A minibinder against an Arthrobacter PKD domain-containing protein

Target sequence: MITLEEFQKQPVVAATIVSQPLNFGLRNAHSNVYAEAQEQEFTFEFQDATIVLKARPVSYQWSYGDGTSATTATPGGPVEGNTFDTRTATSHQYAQTGEFNLTLTTFFAGDYSVDGGPFQPVAGEAAVQSQPHLMSIWRTRGHNVSENCIENPTGIGCEAPIR

Starting binder sequence: KVIIFVDENGNEDADSEASEEDAEAALGLSEEELEALREEAVEQYIAEHGEKYDEEEVWKNIRIYLYE

Predicted structure:
Amino acid sequence: MITLEEFQKQPVVAATIVSQPLNFGLRNAHSNVYAEAQEQEFTFEFQDATIVLKARPVSYQWSYGDGTSATTATPGGPVEGNTFDTRTATSHQYAQTGEFNLTLTTFFAGDYSVDGGPFQPVAGEAAVQSQPHLMSIWRTRGHNVSENCIENPTGIGCEAPIR
Amino acid sequence: KVIIFVDENGNEDADSEASEEDAEAALGLSEEELEALREEAVEQYIAEHGEKYDEEEVWKNIRIYLYE
Repeated sequence: MITLEEFQKQPVVAATIVSQPLNFGLRNAHSNVYAEAQEQEFTFEFQDATIVLKARPVSYQWSYGDGTSATTATPGGPVEGNTFDTRTATSHQYAQTGEFNLTLTTFFAGDYSVDGGPFQPVAGEAAVQSQPHLMSIWRTRGHNVSENCIENPTGIGCEAPIR
Repeated sequence: KVIIFVDENGNEDADSEASEEDAEAALGLSEEELEALREEAVEQYIAEHGEKYDEEEVWKNIRIYLYE
């Protein structure tokens, strides 16, 4: 019988955190963050038997680095278009500017086969933490070049007073 | 054609500028997201200054500033 202790000894690769945009977001906008994780298979000897163990991701615990957290059943995924206006299953809104370390713990369920027999479940789940993913959160402002000349008269294109 | 990055101390210099193309590549922005940045900058500018300015001129000349 393969216990959680033996499962946890296997070198399960952590999920990779991906964000759209890359390592960047806008304050109060949606940041589409998602996980890339795959089923993994390990073959090893245990108590004179050959074990084939499959690890599959089943849940995702997010720590956003801003004091908030969430758990999702889905890894999420990429979206096309304007992610700032798109809530996804795994997206997050940062309320402050700054640099935040987003971390993820992925929980893997295990199933194993003994000497080529039928697969049976491991009781419990292996928790595997990702490398931190930096989220640099900014806010925007626009400046018309003509108005900029009042505040910065040496600016490029300063030809007329701003009204 | 440029995006200006203003650090936490309010500094903006030539080393804190990036072309829109360079910022798009570095930040992984879609074309739609880059347009969304420009739209937000224009909307904020117009909201602060009302209808006194030609909207077409604002769209033509707006500079996007990002504050940390």

The target is a PKD domain-containing protein from Arthrobacter, and the sequence shown may be one domain of it. The site has two adjoining parts. The third strand of the 68-residue binder pairs with a target strand through backbone hydrogen bonds to R139, R141 and H143, with target W138 alongside. The binder's helices and their connecting loop cover a largely nonpolar patch formed by target P21, F24, L26 and F84.

All structures and outcomes here are computed, and none has been measured. Each round is compared with the working design, the best so far, which at first is the starting binder.

1. Swapping E to M at position 48 of the binder leaves the modelled interaction about the same. The position lies in the second helix, and in this comparison neither side chain keeps a steady hold on the target. The swap is not kept.

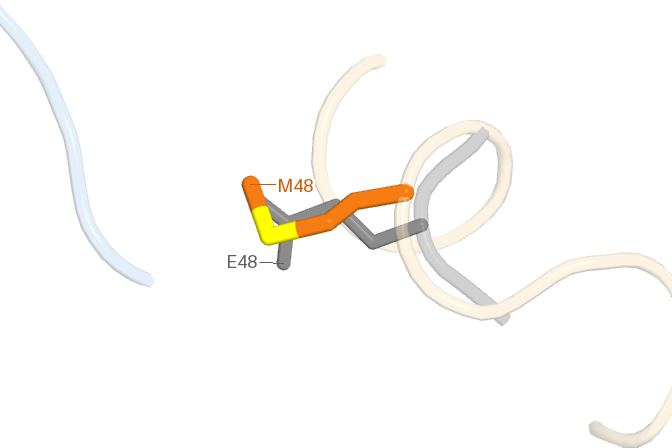
E to M at position 48, with the old binder laid onto the new pose and no target residue near enough to draw; close-ups show old side chains in gray, new ones in orange and target residues in blue. These views use one predicted model apiece and draw its polar contacts as dashes; the text follows the consensus of the predictions, so the two can differ.

2. With Y to I at position 67, the modelled interaction gets stronger. Both residues, in the third strand, pair with the backbone of target R139 and rest against R139 and R141, so the contacts do not explain the gain. One possibility is that beta-branched isoleucine, which favors an extended backbone, steadies the paired strand. This variant becomes the working design.

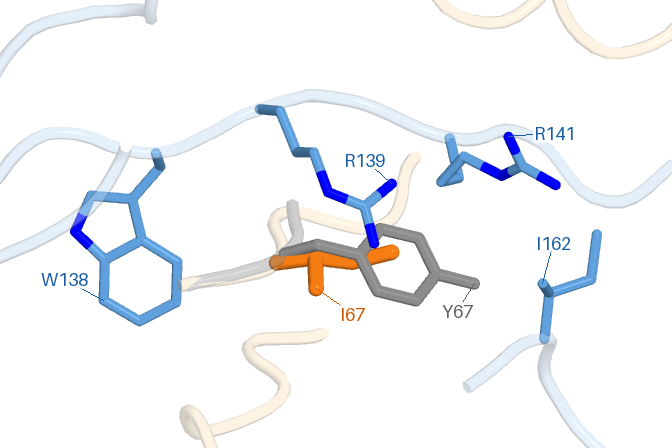
Y to I at position 67, beside target W138, R139, R141 and I162.

3. Together, L to F at position 27 and Y to F at position 65 make little difference to the modelled interaction. In the first helix, F27 preserves the backbone hydrogen bond to target L22 and the contact with F24. In the third strand, F65 still pairs with target R141 and lies against R141 and H143, suggesting that the tyrosine hydroxyl is dispensable. Neither swap is carried forward.

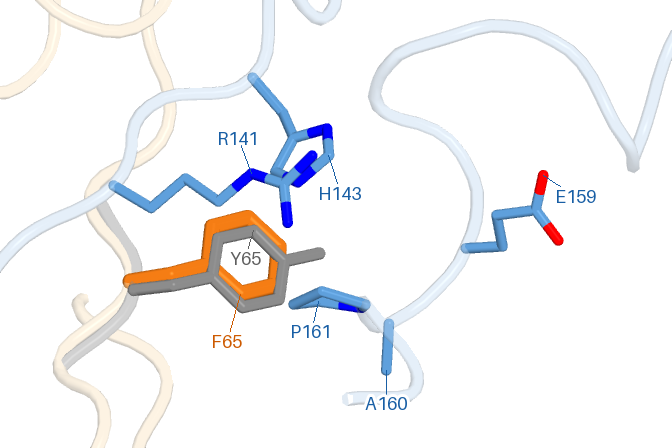
Y to F at position 65, with target R141, H143, E159, A160 and P161.

4. L to N at position 66 makes the modelled interaction much weaker. From the third strand, leucine reaches target F24, W138 and T140, linking the two parts of the site. Asparagine finds no lasting contact, and the binder sits differently. A small polar amide is probably a poor substitute on this largely nonpolar surface. L66 stays.

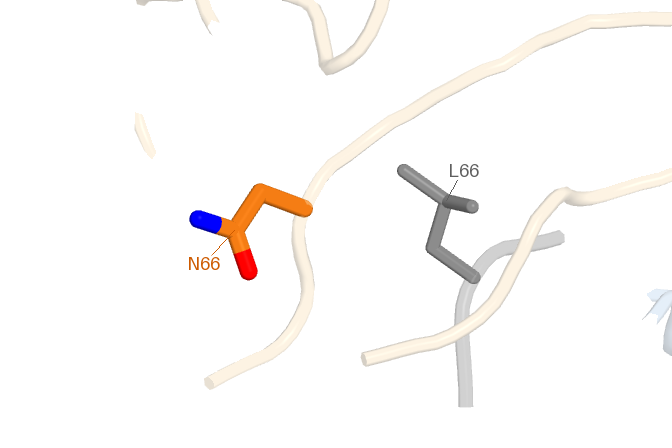
L to N at position 66, with the old binder laid onto the new pose and no target residue within drawing range.

5. After A to G at position 41, the modelled interaction is much weaker. This second-helix alanine only grazes target T140, R141 and G142, and glycine still brushes T140 and G142. So small a change in contact hardly explains the loss. Glycine may instead loosen the helix or leave a gap where the methyl group sat. A41 is retained.

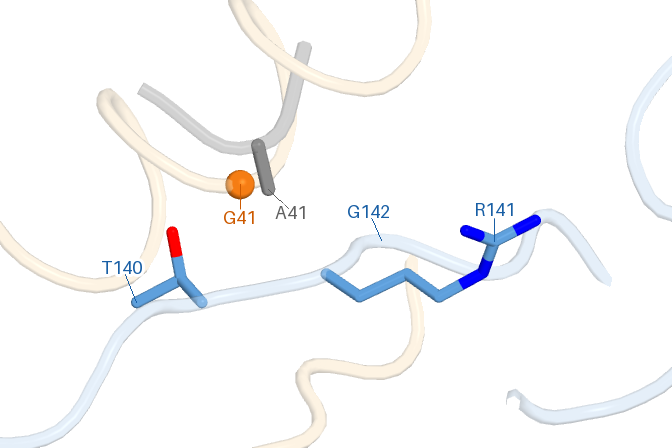
A to G at position 41, near target T140, R141 and G142.

6. R to H at position 63 leaves the modelled interaction essentially unchanged. Either residue, in the third strand, pairs with the backbone of target H143 and touches V145. Backbone pairing needs no particular side chain, which may be why the arginine's charge is expendable. The working design keeps R63.

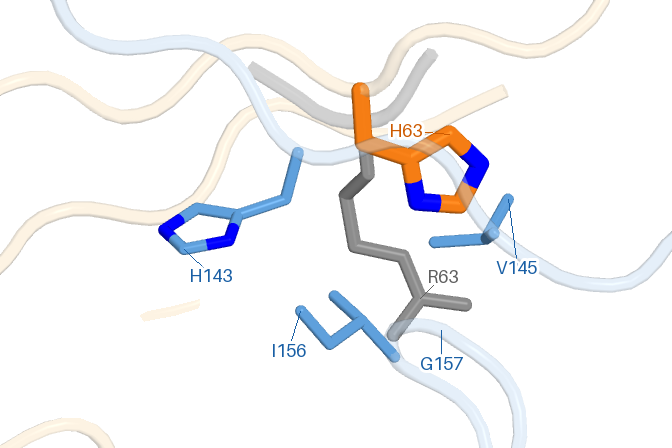
R to H at position 63, with target H143, V145, I156 and G157.

7. With E to K at position 32, the modelled interaction gets weaker. Both side chains lie against target G81 and N82 from the second helix, so no lost contact accounts for the result. The acid may help through longer-range electrostatics or by stabilizing the start of its helix. The swap is dropped.

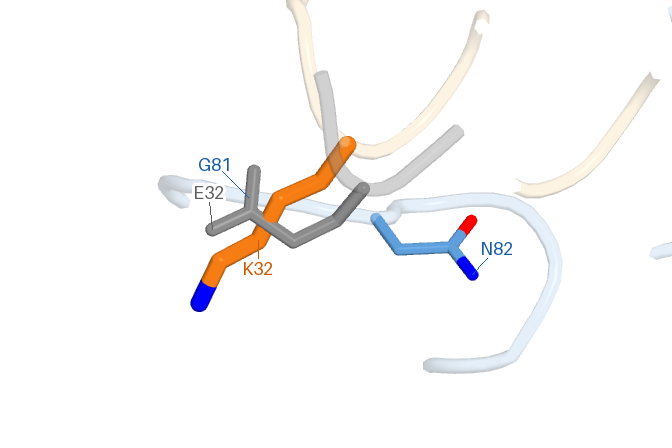
E to K at position 32, beside target G81 and N82.

8. E to R at position 48 has little net effect on the modelled interaction. In the current working design, E48 forms a salt bridge with target R141. Arginine puts a like charge there, but also rests against R141 and hydrogen-bonds to the backbone of target G142, while binder Q44 gains a bond to the backbone of target T140. These gains may offset the lost bridge. E48 remains.

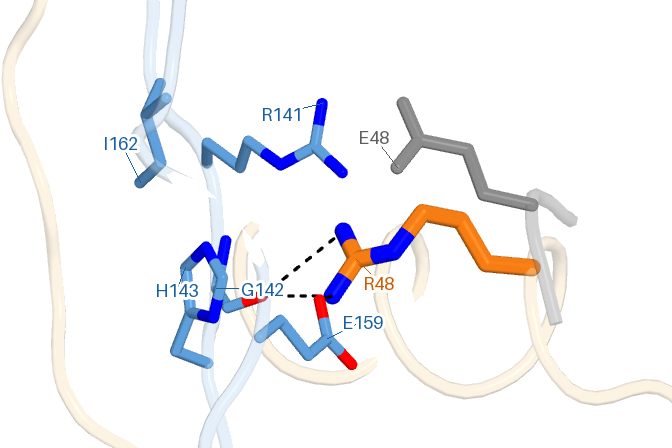
E to R at position 48, among target R141, G142, H143, E159 and I162.

9. Combining S to G at position 30 with A to G at position 41 makes the modelled interaction much weaker. In the loop between the helices, position 30 loses its hydrogen bond to the backbone of target G81, while G41 only skims target T140. The swap at 41 causes a large loss by itself in round 5, so the cost of losing the serine is unclear. Both swaps are discarded.

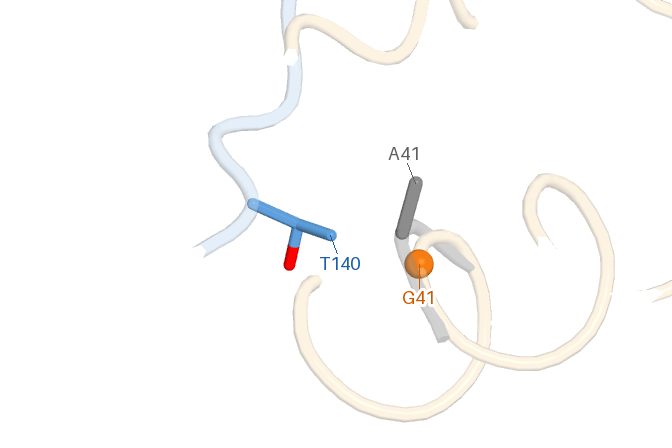
A to G at position 41, near target T140, with the old binder laid onto the new pose.

10. I to T at position 62 greatly weakens the modelled interaction. From the loop before the third strand, isoleucine covers target G142, H143 and N144. Threonine keeps the branched shape but is smaller and more polar, and no longer reaches N144. Nonpolar bulk appears useful at this end of the strand pairing, and I62 stays.

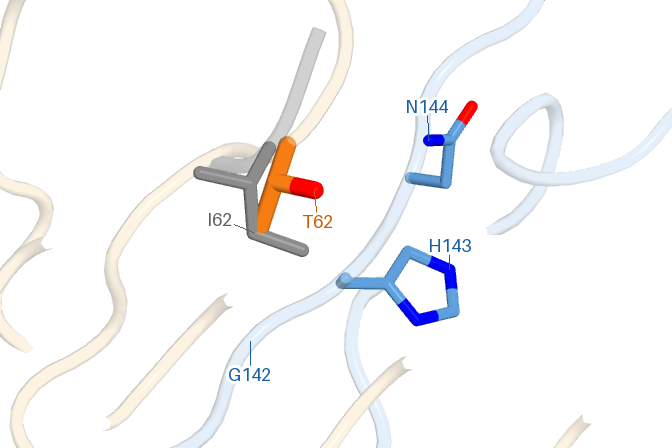
I to T at position 62, against target G142, H143 and N144.

11. Swapping E to F at position 32 gives a weaker modelled interaction. The ring still meets target G81 and N82, and binder Q44 gains a hydrogen bond to the backbone of target T140, so the contacts offer no clear cause. Since lysine also fares worse here, the negative charge may be what matters. E32 is retained.

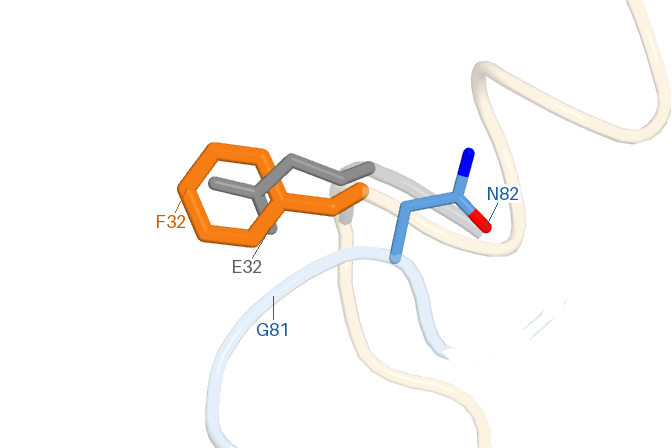
E to F at position 32, beside target G81 and N82.

12. With Q to D at position 44 and I to S at position 62, the modelled interaction gets weaker. In the second helix, Q44 lightly touches target T140 and R141, and D44 only T140. Serine trades isoleucine's packing for glancing contact with target H143, N144 and V145. The binder shifts, and its Y45 loses contact with target N144. This fits a need for bulk at 62, although the loss is smaller than in round 10 and the swaps cannot be separated. Neither is kept.

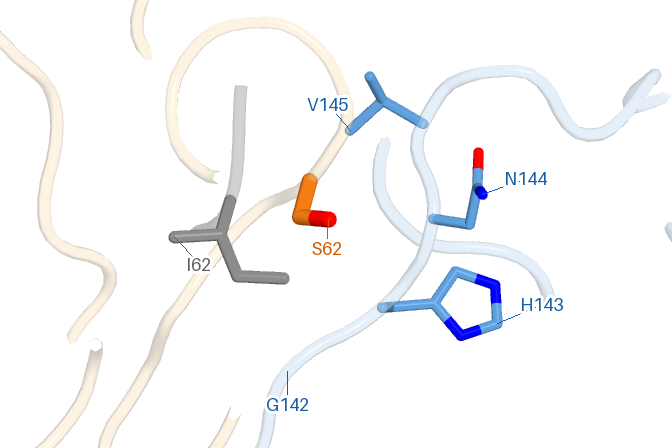
I to S at position 62, with target G142, H143, N144 and V145.

13. E to Q at position 33 and I to W at position 67 together leave the modelled interaction much weaker. In the working design, E33 of the second helix lies against target N82, T83 and F84 and hydrogen-bonds to the side chain and backbone of T83, while I67 pairs with target R139. The variant cannot be placed reliably on the target, so its contacts are unknown. The lost charge, the bulky indole or both could be responsible, and both swaps are dropped.

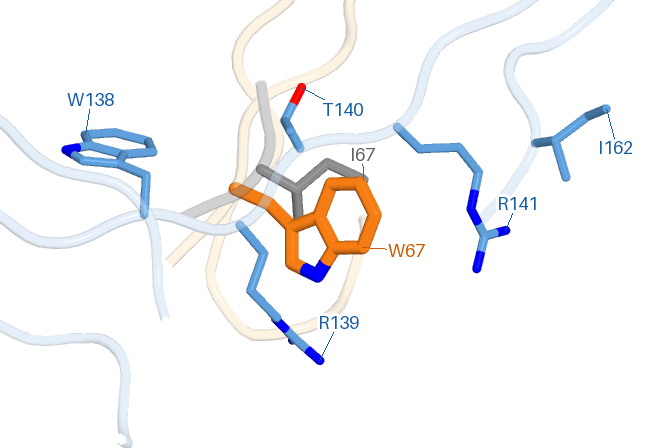
I to W at position 67, with target W138, R139, T140, R141 and I162.

14. E to H at position 33 weakens the modelled interaction. Histidine keeps a hydrogen bond to target T83 and touches P21 and F84, but gives up the bond to the T83 backbone and the packing against N82 and T83. A carboxylate seems better suited to accepting bonds from side chain and backbone at once. E33 stays.

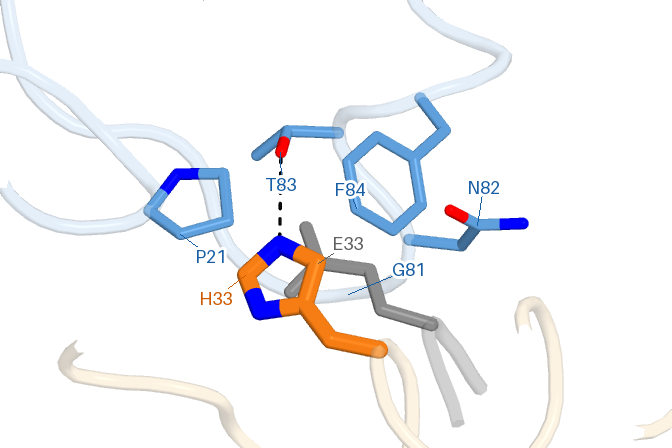
E to H at position 33, with target P21, G81, N82, T83 and F84.

15. After L to R at position 27, the modelled interaction is far weaker. Leucine rests on target F24 and makes a backbone hydrogen bond with L22, whereas the arginine variant has no trustworthy placement. A charged group is probably costly to bury against this nonpolar patch. The swap is rejected.

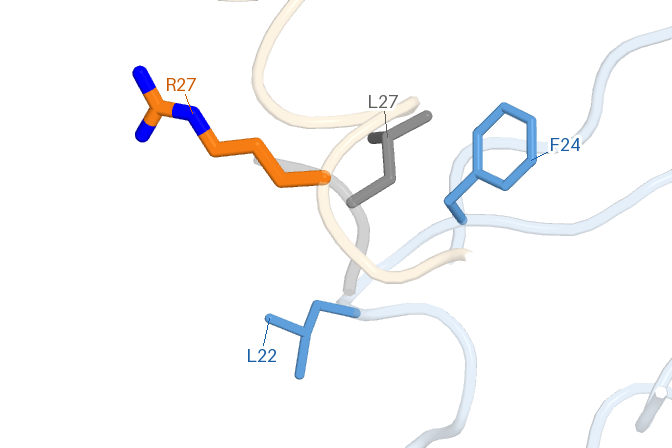
L to R at position 27, near target L22 and F24, with the variant laid onto the earlier design's pose.

16. With Q to E at position 44 and E to R at position 68, the modelled interaction gets much stronger. At the end of the third strand, E68 touches target W138 but sits near the like charge of target E99. Arginine keeps the W138 contact, forms a salt bridge with E99, lies against G98 and E99, and hydrogen-bonds to S136. Binder E8 also gains a salt bridge with target R139. Position 44 remains marginal, grazing target T140, R141 and now G142. Turning repulsion into attraction is a plausible cause, but neither swap is tested alone. Both enter the working design.

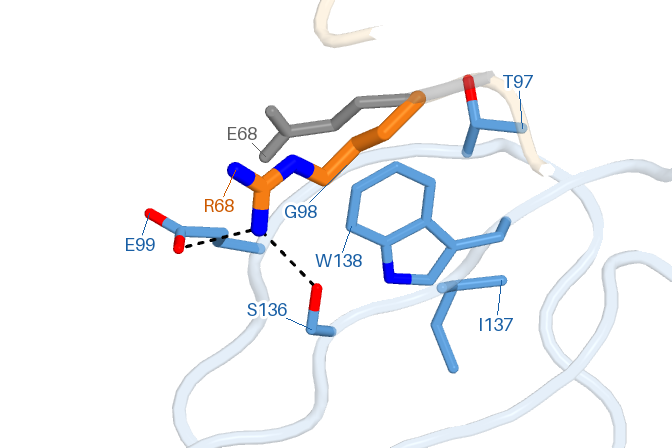
E to R at position 68, with target T97, G98, E99, S136, I137 and W138.

17. Pairing E to Y at position 40 with R to K at position 68 makes the modelled interaction weaker. In the second helix, E40 hydrogen-bonds to target T140, whereas tyrosine turns to target L26, A29 and F84 and bonds to the backbone of R27. Lysine keeps the bridge to target E99 and the W138 contact but loses G98 and S136. The binder shifts, gaining some packing through its L29, E33 and A41, while its F5, E8 and L27 lose their respective links to target W138, R139 and L22. Either swap could drive this rearrangement, and neither is kept.

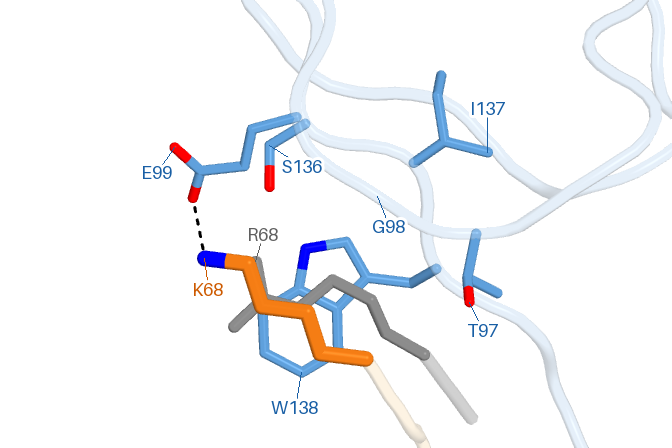
R to K at position 68, with target T97, G98, E99, S136, I137 and W138.

18. L to I at position 27 makes the modelled interaction much weaker. The backbone bond to target L22 and the contact with F24 persist, and binder L29 and R63 even gain packing against target F84 and H143, respectively. The contacts leave the loss unexplained, though branching close to the backbone may fit this helical position poorly. L27 remains.

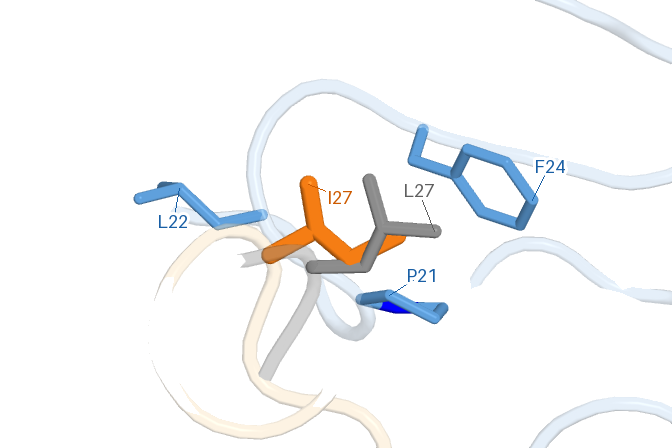
L to I at position 27, beside target P21, L22 and F24.

19. With L to F at position 27 and S to T at position 30, the modelled interaction holds about level. Phenylalanine again preserves the contacts with target L22 and F24. Threonine, which has a hydroxyl like serine, keeps the hydrogen bond to the backbone of target G81 and adds packing there. Both appear to conserve the relevant chemistry, but neither is adopted.

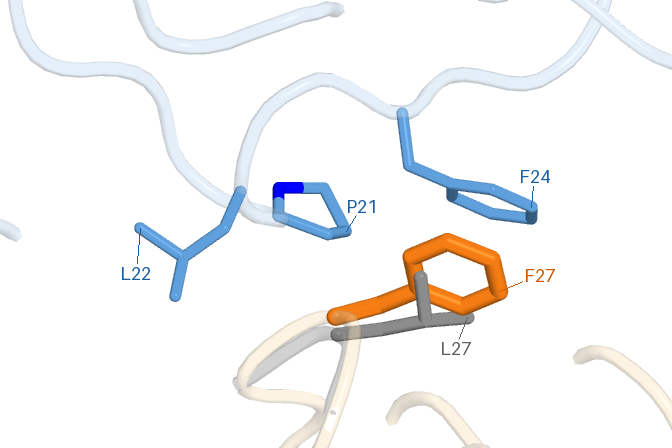
L to F at position 27, beside target P21, L22 and F24.

The best design overall is the working design from round 16. It carries Q to E at position 44, Y to I at position 67 and E to R at position 68. Its modelled interaction is much stronger than that of the start, and its interface is predicted with confidence.

Final binder sequence: KVIIFVDENGNEDADSEASEEDAEAALGLSEEELEALREEAVEEYIAEHGEKYDEEEVWKNIRIYLIR

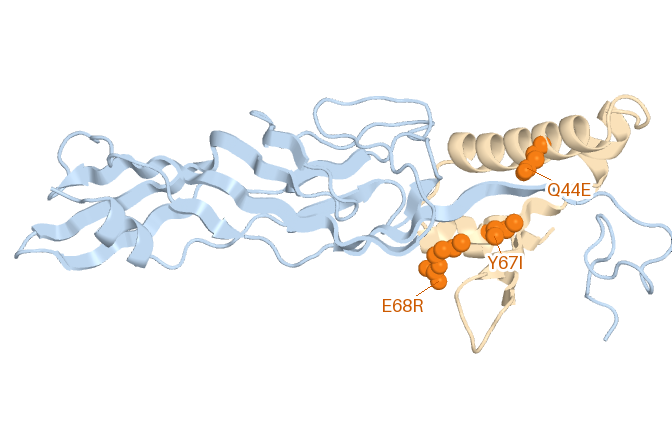
The whole final complex, with the target in pale blue, the binder in pale orange and the side chains that differ from the start as orange spheres.

The predictions favor a binder that pairs its backbone at positions 63, 65 and 67 with target H143, R141 and R139. Positions 63 and 65 appear to allow some variation, while isoleucine does better than tyrosine at 67. At 68, arginine facing target E99 and S136 is favored over glutamate and perhaps lysine, although both comparisons involve a second swap, and the gain comes together with glutamate at 44.

Nonpolar side chains appear to anchor this pairing: leucine at 66 against target F24 and W138, isoleucine at 62 by target G142 and H143, and leucine or phenylalanine at 27 on target F24. Along the target loop from G81 to F84, the predictions favor glutamate at binder positions 32 and 33. A hydroxyl at 30 and glutamate at 40 supply further hydrogen bonds, though their separate worth is untested, and position 48 is permissive. The swaps to avoid, by these predictions, are small polar residues at 62 or 66, arginine or isoleucine at 27, glycine at 41, and loss of the acid at 32 or 33.